# Mutating a helical minibinder against a Psychromonas peroxiredoxin family protein

The target is a peroxiredoxin family protein from Psychromonas, possibly just one domain of it.

Target sequence: MMIKYINADHLQDLMEAKKTCILNIVAAWCTDCTEQAKNVHSFAHSFTEKGISVFQINVQDEKNLFISPLHQQLTCLFGGHGFPRTILIKQGKIVDADNIEVISKKQLAQLADKFKKQLNLD

Starting binder sequence: DDDDDDDDDDDEERERRRLELIEAMEALLRRLRRQGVLRREARLLRLMLRFMRDAPIKSSDTADVVQQEIEELERLAAEERERRRQQ

A model of the two together, with the target as the first chain:
């Protein structure tokens, strides 16, 4: 299952509509992001079953070069450097943006449990 | 003693910077809306304001990154105003 890539406009629509979702900020050059991609579909599947989407945004094609000023601004919004960064957005608010380099299947399962508790899910 | 004083000053300085950054972003957002430039960046700036208003700054590095981003947006806005004046 592929994780849908979105842009900044779509993210802002979600947040303005007070939606709940999970956002993964990645960089195309980042090997940790490529490794995470091998494990992220099962992570996403457990949330999709509960009506919570997992989206990705790529902010850098080359190391230390943002795709645009808007991608730089977006990275700043969520806490700056560190990829992949996995973020919980609840009812349009950034509730947890401090999950950097959560890569392995086990680490992502632990993160899923953490987010489910923060969302009051079973 | 010096460690105690340094810790208190650091917390107050971070809060002062947070409030200054909020004021700077509010002023920038008003200018961008009035001038009709950088519409996508202005929209994202409103989200940045919500985040900054809702939580204290955790480190001076975070404040530095936000300050640099405000300065970059101000530069981009000035460039767009100049481009429009020449048309």
């Amino acid at each position: 299952m592929m994780i849908k890539y979105i842009n900044a406009d779509h993210l802002q629509d979600l947040m303005e509509a007070k939606k709940t979702c999970i956002l993964n900020i990645v960089a195309a050059w980042c090997t940790d992001c490529t490794e995470q991609a091998k494990n992220v579909h099962s992570f996403a599947h457990s949330f999709t079953e509960k009506g919570i989407s997992v989206f990705q945004i790529n902010v850098q094609d080359e190391k230390n070069l943002f795709i645009s000023p808007l991608h730089q601004q977006l990275t700043c919004l969520f806490g700056g450097h560190g990829f992949p960064r996995t973020i919980l957005i609840k009812q349009g608010k950034i509730v947890d943006a401090d999950n950097i380099e959560v890569i392995s299947k086990k680490q992502l399962a632990q993160l899923a449990d953490k987010f489910k508790k923060q969302l009051n899910l079973d | 003693d010096d460690d105690d004083d340094d810790d208190d000053d650091d917390d107050e300085e971070r809060e002062r910077r947070r409030l200054e950054l909020i004021e700077a972003m509010e002023a920038l957002l008003r200018r961008l809306r009035r001038q009709g430039v950088l519409r996508r960046e202005a929209r994202l700036l409103r989200l940045m304001l919500r985040f900054m208003r809702d939580a204290p700054i955790k480190s001076s590095d975070t404040a530095d990154v936000v300050q640099q981003e405000i300065e970059e947006l101000e530069r981009l806005a000035a460039e767009e105003r100049e481009r429009r004046r020449q048309q």

Nothing here has been tested at the bench, so all structures and all changes in binding are a model's predictions.

## Step 1: R17I

Replacing the binder's R17 with isoleucine is predicted to impair binding severely. R17 sits in helix 1 and has no lasting contact with the target, yet with I17 the model cannot place the binder with any confidence.

The contacts don't explain this. The mutation removes a positive charge close to the binder's very acidic N-terminus and brings in a β-branched side chain that is less comfortable in a helix, so an effect on the binder's own structure is one possibility. The starting sequence remains the best design so far.

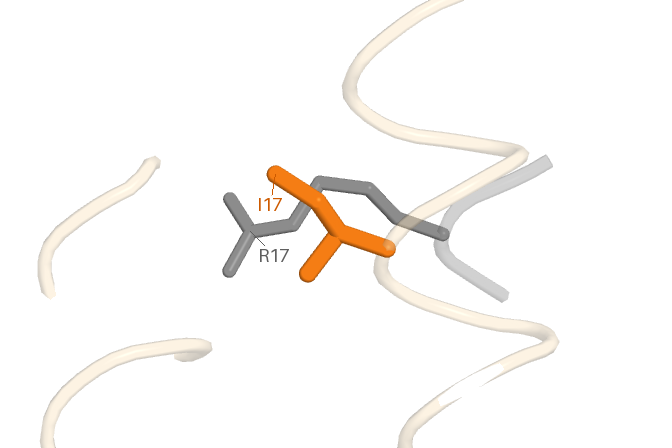
R17I in close-up, with no target residue near enough to draw; in these views the old side chain is gray, the new one orange and target residues blue. In every panel, a dashed line is a polar contact in that particular model; the description keeps to bonds found in a majority of the models.

## Step 2: M52A

With M52A in helix 2, the binder is far less likely to bind, by the model. Neither the methionine nor the alanine makes a steady contact with the target, so the cause is probably indirect.

Next door, the binder's F51 rests against target L77 and I94. M52 may help hold that end of the helix in place by packing within the binder, which alanine's single methyl group could hardly do. M52 stays.

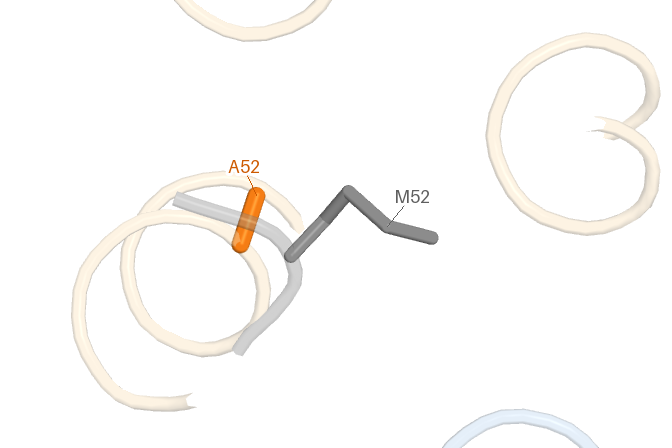
M52A in close-up, with no target residue near enough to draw.

## Step 3: L73E

L73E, in binder helix 3, leaves predicted binding about where it was. The leucine lies against the target's Q73 (the shared number is a coincidence), while the glutamate has no consistent partner on the target.

Since the contact can go at no clear cost, it seems to contribute little. Glutamate is also at ease in a helix and in water, which may be why it is tolerated. With nothing gained, L73 is retained.

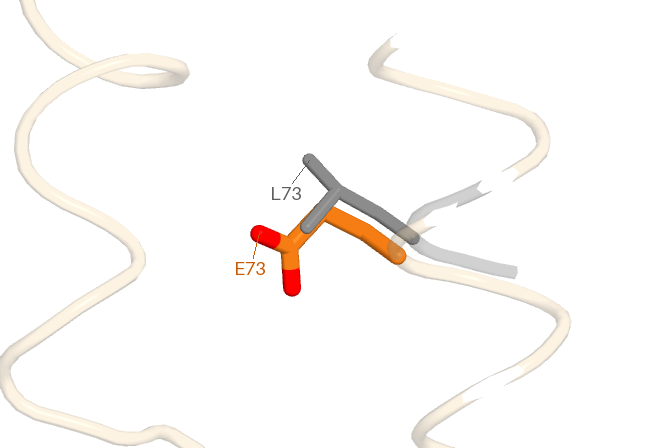
L73E with the old binder laid onto the new pose, and no target residue near enough to draw.

## Step 4: L73Y

A tyrosine at the same position, L73Y, is predicted to impair binding. Where leucine packs against target Q73, the larger ring only grazes it.

Reduced contact is unlikely to be the whole reason, because glutamate gives up that contact with no clear penalty. More plausibly, the rigid, bulky ring is awkward to accommodate here and earns nothing in return. The binder keeps its leucine.

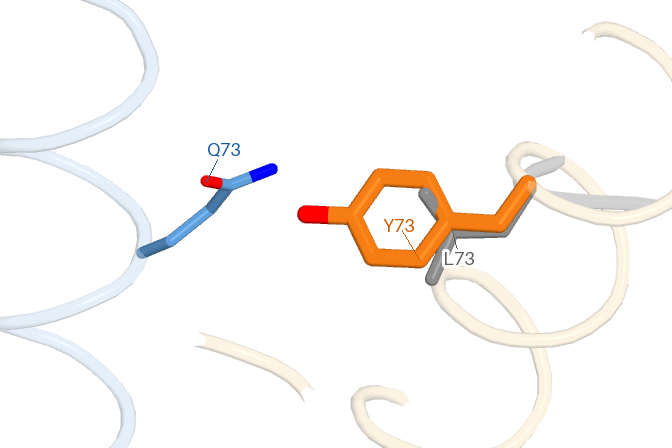
L73Y beside target Q73, with the old binder laid onto the new pose.

## Step 5: R40E

The charge reversal R40E makes the binder much less likely to bind, according to the model. In helix 2, R40 forms a salt bridge with target D9 and leans on target L70. The glutamate variant has no reliable docked position.

Arginine suits this spot because its long stem can cover a leucine while its positive tip pairs with an aspartate. Glutamate would bring a negative charge toward D9, on a target helix that also carries D13 and E16, probably turning attraction into repulsion. The mutation is dropped.

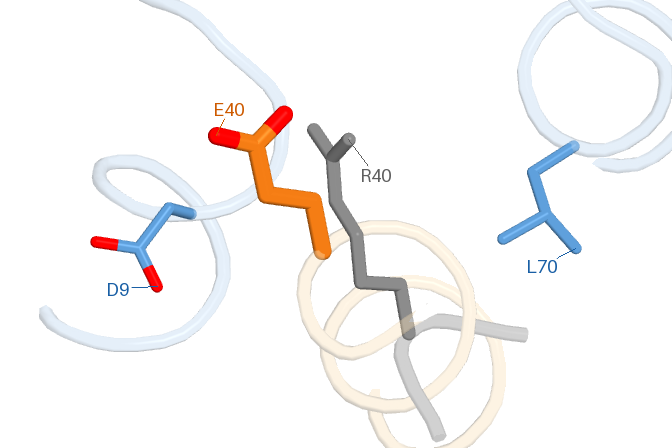
R40E shown with target D9 and L70.

## Step 6: L47R

L47R is predicted to impair binding badly. The binder's L47, in the middle of the contacting stretch of helix 2, packs against target M15 and L77. Once it is arginine, the model finds no convincing arrangement of the complex.

M15 and L77 form a greasy patch that leucine can cover cheaply. Arginine is longer, and its charged end is costly to remove from water, so it probably fits this site in neither shape nor polarity. L47 stays.

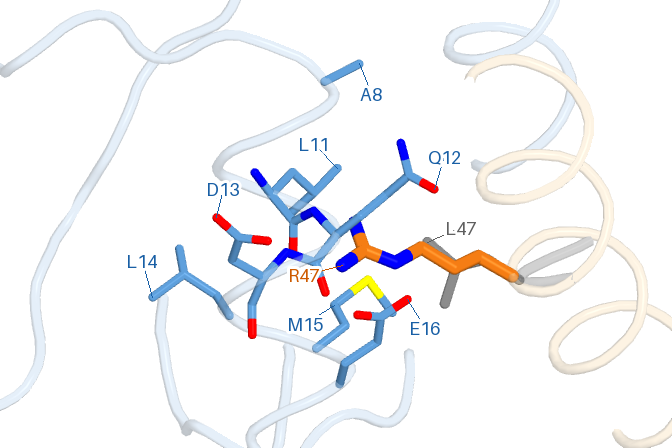
L47R, with the variant laid onto the earlier design's pose, among target residues including Q12, M15 and E16.

## Step 7: L47E

The opposite charge, L47E, also leaves the binder far less likely to bind in the model. Again, leucine's packing on target M15 and L77 gives way to a complex that cannot be confidently placed.

Glutamate is much closer to leucine in size, so excess length cannot account for both results. The simplest shared explanation is that this hydrophobic site tolerates a buried charge of either sign poorly. The starting sequence is still the best design so far.

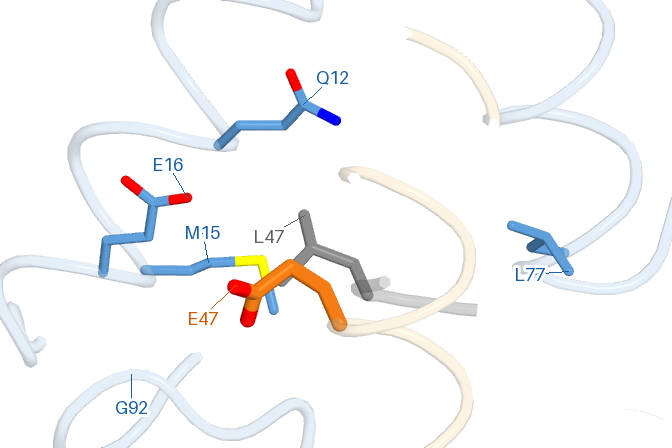
L47E shown with target Q12, M15, E16, L77 and G92.

## Step 8: V66W

V66W, in binder helix 3, is predicted to improve binding greatly. The valine only brushes target C76, whereas the tryptophan packs against both C76 and L77.

Target L77 already meets L47, M48 and F51 from binder helix 2. The broad indole ring appears to span a gap that valine is too short to fill, letting helix 3 join the same hydrophobic cluster. This variant becomes the best design so far, and W66 is carried forward.

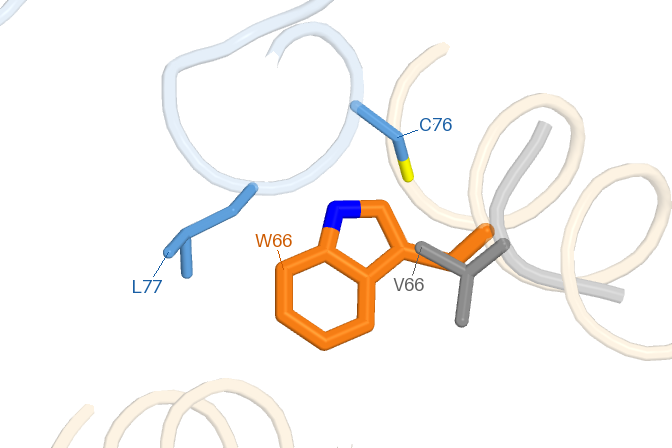
V66W shown with target C76 and L77.

## Step 9: D54Q

Adding D54Q to the W66 design makes no appreciable difference to predicted binding. D54, in helix 2, has no steady target contact, and the longer, neutral glutamine just reaches target K93.

A lysine nearby might suggest that the aspartate's charge matters, but the two form no persistent salt bridge. This looks like a position on the wet rim of the interface, where either polar side chain will do. D54 is left as it is.

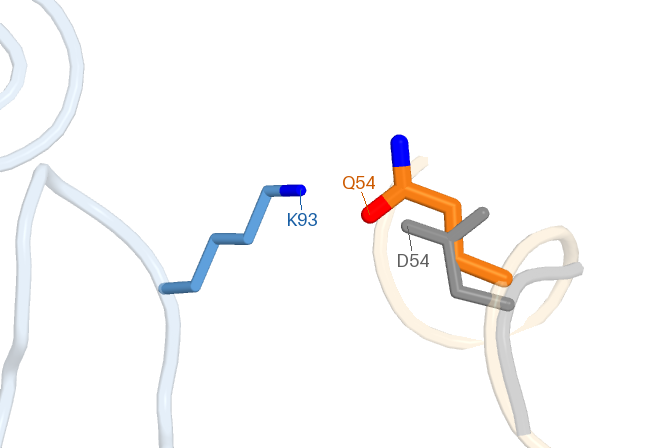
D54Q shown with target K93.

## Step 10: L28A

By the model, L28A makes the binder far less likely to bind. L28 belongs to helix 1 and has no regular contact with the target, but the alanine variant cannot be docked with confidence.

No lost target contact accounts for that. Leucines often pack between the helices of a small bundle, and trimming this one may leave a cavity that unsettles the helices facing the target. The best design so far keeps L28.

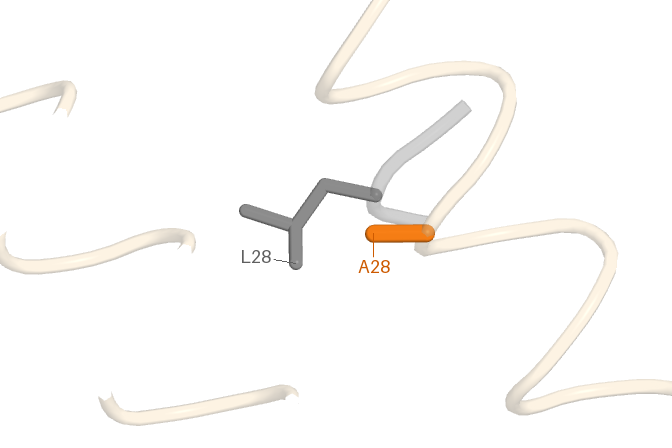
L28A in close-up, with no target residue near enough to draw.

## Step 11: W66L

Swapping the new tryptophan for leucine, W66L, is predicted to impair binding sharply. Tryptophan's packing on target C76 and L77 shrinks to a glancing touch on C76, much as with the original valine. Elsewhere, binder L44 loses its backbone hydrogen bond to target Q12, and binder L73 comes away from target Q73.

Valine, leucine and tryptophan are all hydrophobic, so greasiness alone does not seem to be enough. The position apparently needs the reach and area of the large ring, which may also steady the rest of the interface. W66 stays.

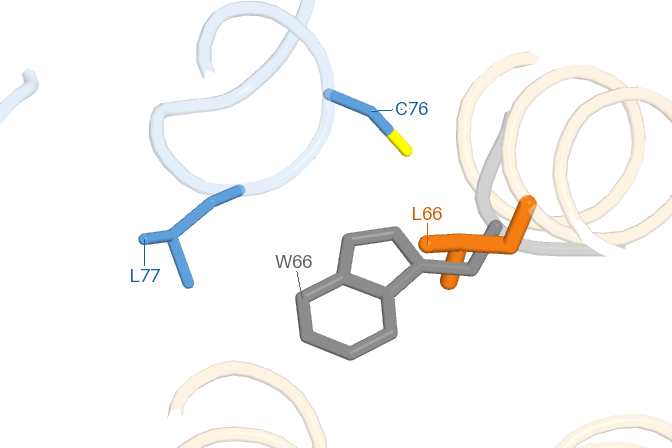
W66L shown with target C76 and L77.

## Step 12: E41K

E41K in helix 2 leaves the binder much less likely to bind, by the model. E41 makes a hydrogen bond involving the backbone with target Q73, and the lysine variant yields no trustworthy pose.

Backbone atoms survive a substitution, so that bond alone does not explain the result. The mutation does put another positive charge beside the binder's R39, R40 and R43, which could disturb this part of the helix or how it sits on the target. E41 is kept.

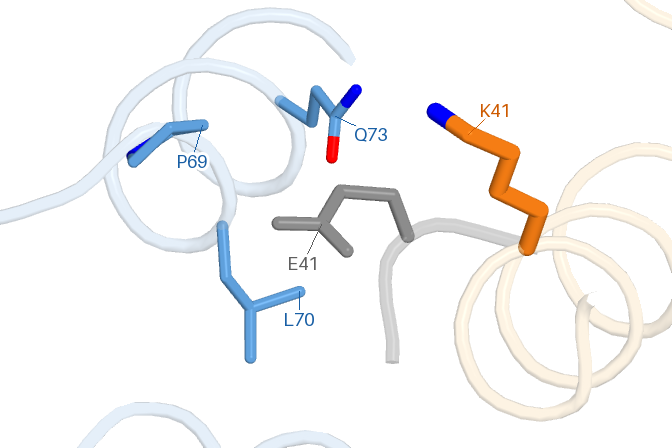
E41K shown with target P69, L70 and Q73.

## Step 13: L44I

Conservative as it looks, L44I is predicted to impair binding heavily. Both side chains, in helix 2, pack against target Q12, L70, Q73 and L74, but the backbone hydrogen bond that L44 makes with Q12 is missing with isoleucine. Binder W66 gains a hydrogen bond to the backbone of target C76, which does not make up the difference.

Isoleucine branches one carbon closer to the backbone than leucine does. In such an enclosed spot, that may nudge the helix enough to spoil the fit while keeping the same neighbors. L44 remains.

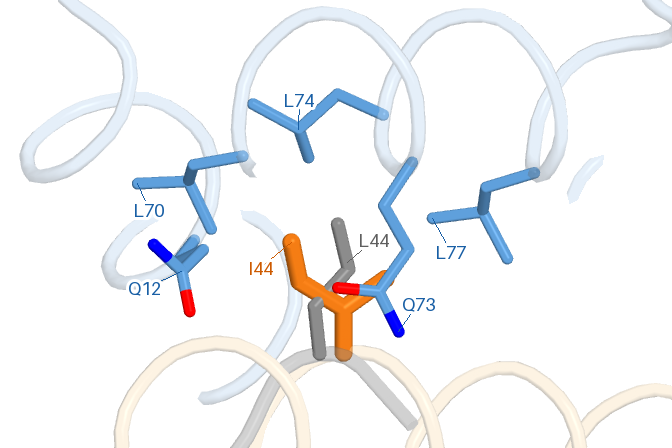
L44I shown with target Q12, L70, Q73, L74 and L77.

## Step 14: V65N

With V65N in helix 3, the binder is more likely to bind, by the model. The valine packs on target C76, while the asparagine makes only faint contact with it.

The contacts offer no direct reason for the gain. With W66 now covering C76, the valine may be redundant, and a polar side chain may be better suited to the edge of the patch. The design with N65 and W66 becomes the best design so far.

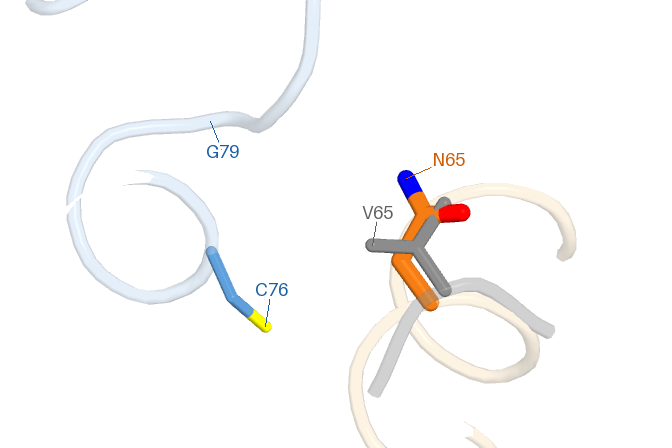
V65N shown with target C76 and G79.

## Step 15: M52A

Tried again, now alongside N65 and W66, M52A is predicted to impair binding by a wide margin. Position 52 still has no steady target contact with either side chain, but contacts shift along helix 2. Binder R40 leaves target L70, and the backbone hydrogen bonds of E41 with target Q73 and of L44 with target Q12 disappear. Meanwhile, binder R43 packs on target E16, R50 hydrogen bonds to the backbone of target M15, and D54 packs on target K93.

This pattern suggests that the helix settles differently, and it fits the idea of M52 as an internal support. The methionine is retained.

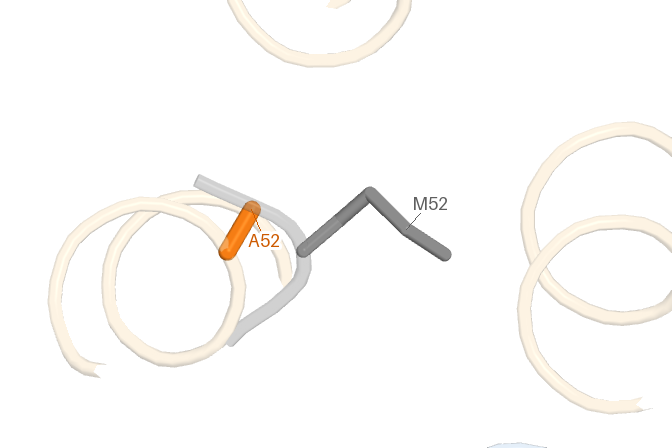
M52A in the later design, with no target residue near enough to draw.

## Step 16: R40N

R40N makes the binder far less likely to bind in the model. Asparagine keeps the packing on target L70 but loses the salt bridge with target D9. A new salt bridge between binder R46 and target E16 does not compensate.

Since a neutral residue also does badly here, repulsion need not be the whole story of R40E. Both substitutions remove the long, positive side chain that reaches D9, and that pairing is probably what matters. R40 stays.

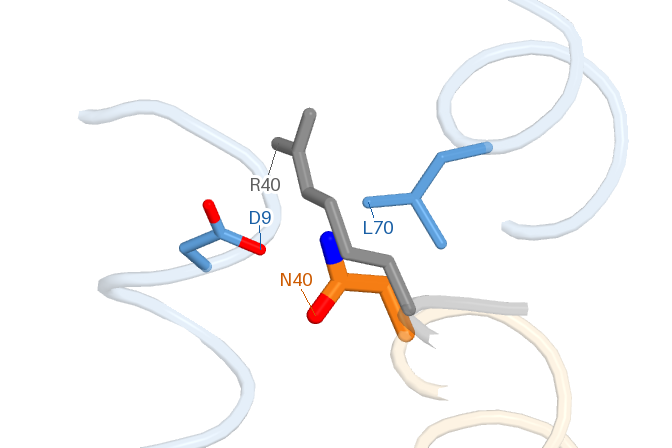
R40N shown with target D9 and L70.

## The final design and what this target wants

The best design overall carries V65N and V66W. It is predicted to bind far better than the starting binder, and the model is confident about its interface.

Final sequence: DDDDDDDDDDDEERERRRLELIEAMEALLRRLRRQGVLRREARLLRLMLRFMRDAPIKSSDTADNWQQEIEELERLAAEERERRRQQ

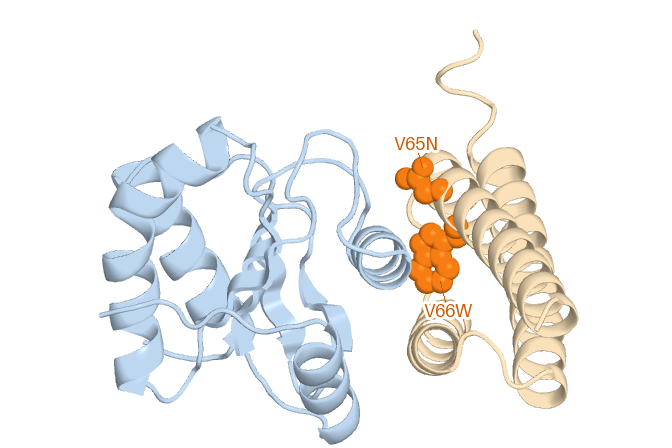
The whole final complex, with the target pale blue, the binder pale orange and the side chains that differ from the start as orange spheres.

The predictions favor a well-fitted hydrophobic center. Binder L44 sits among target Q12, L70, Q73 and L74, where even isoleucine is a poor substitute. L47, which lies against Q12 and M15 in the final complex, should stay nonpolar, as both charges tried there fare badly. Position 66 favors the large ring of tryptophan over valine or leucine for covering target C76 and L77. Binder M48 and F51 complete the cluster around L77, though neither was mutated.

Around that center, the model favors arginine at position 40 to pair with target D9, and glutamate over lysine at 41. Binder R43 bridges to target D13 and E16, K58 pairs with target D98, and R50 and E69 hydrogen bond to the target's G92 backbone and Q72, respectively. These appear in both the starting and final complexes, but no mutation probes their importance.

The rim is more forgiving. Asparagine is preferred to valine at 65, at least next to W66, while glutamine at 54 and glutamate at 73 are about neutral and tyrosine at 73 is best avoided. Finally, the predictions favor leaving R17, L28 and M52 in place. None steadily touches the target, yet the replacements tried all carry large predicted costs, perhaps because these residues support the fold that presents the interface.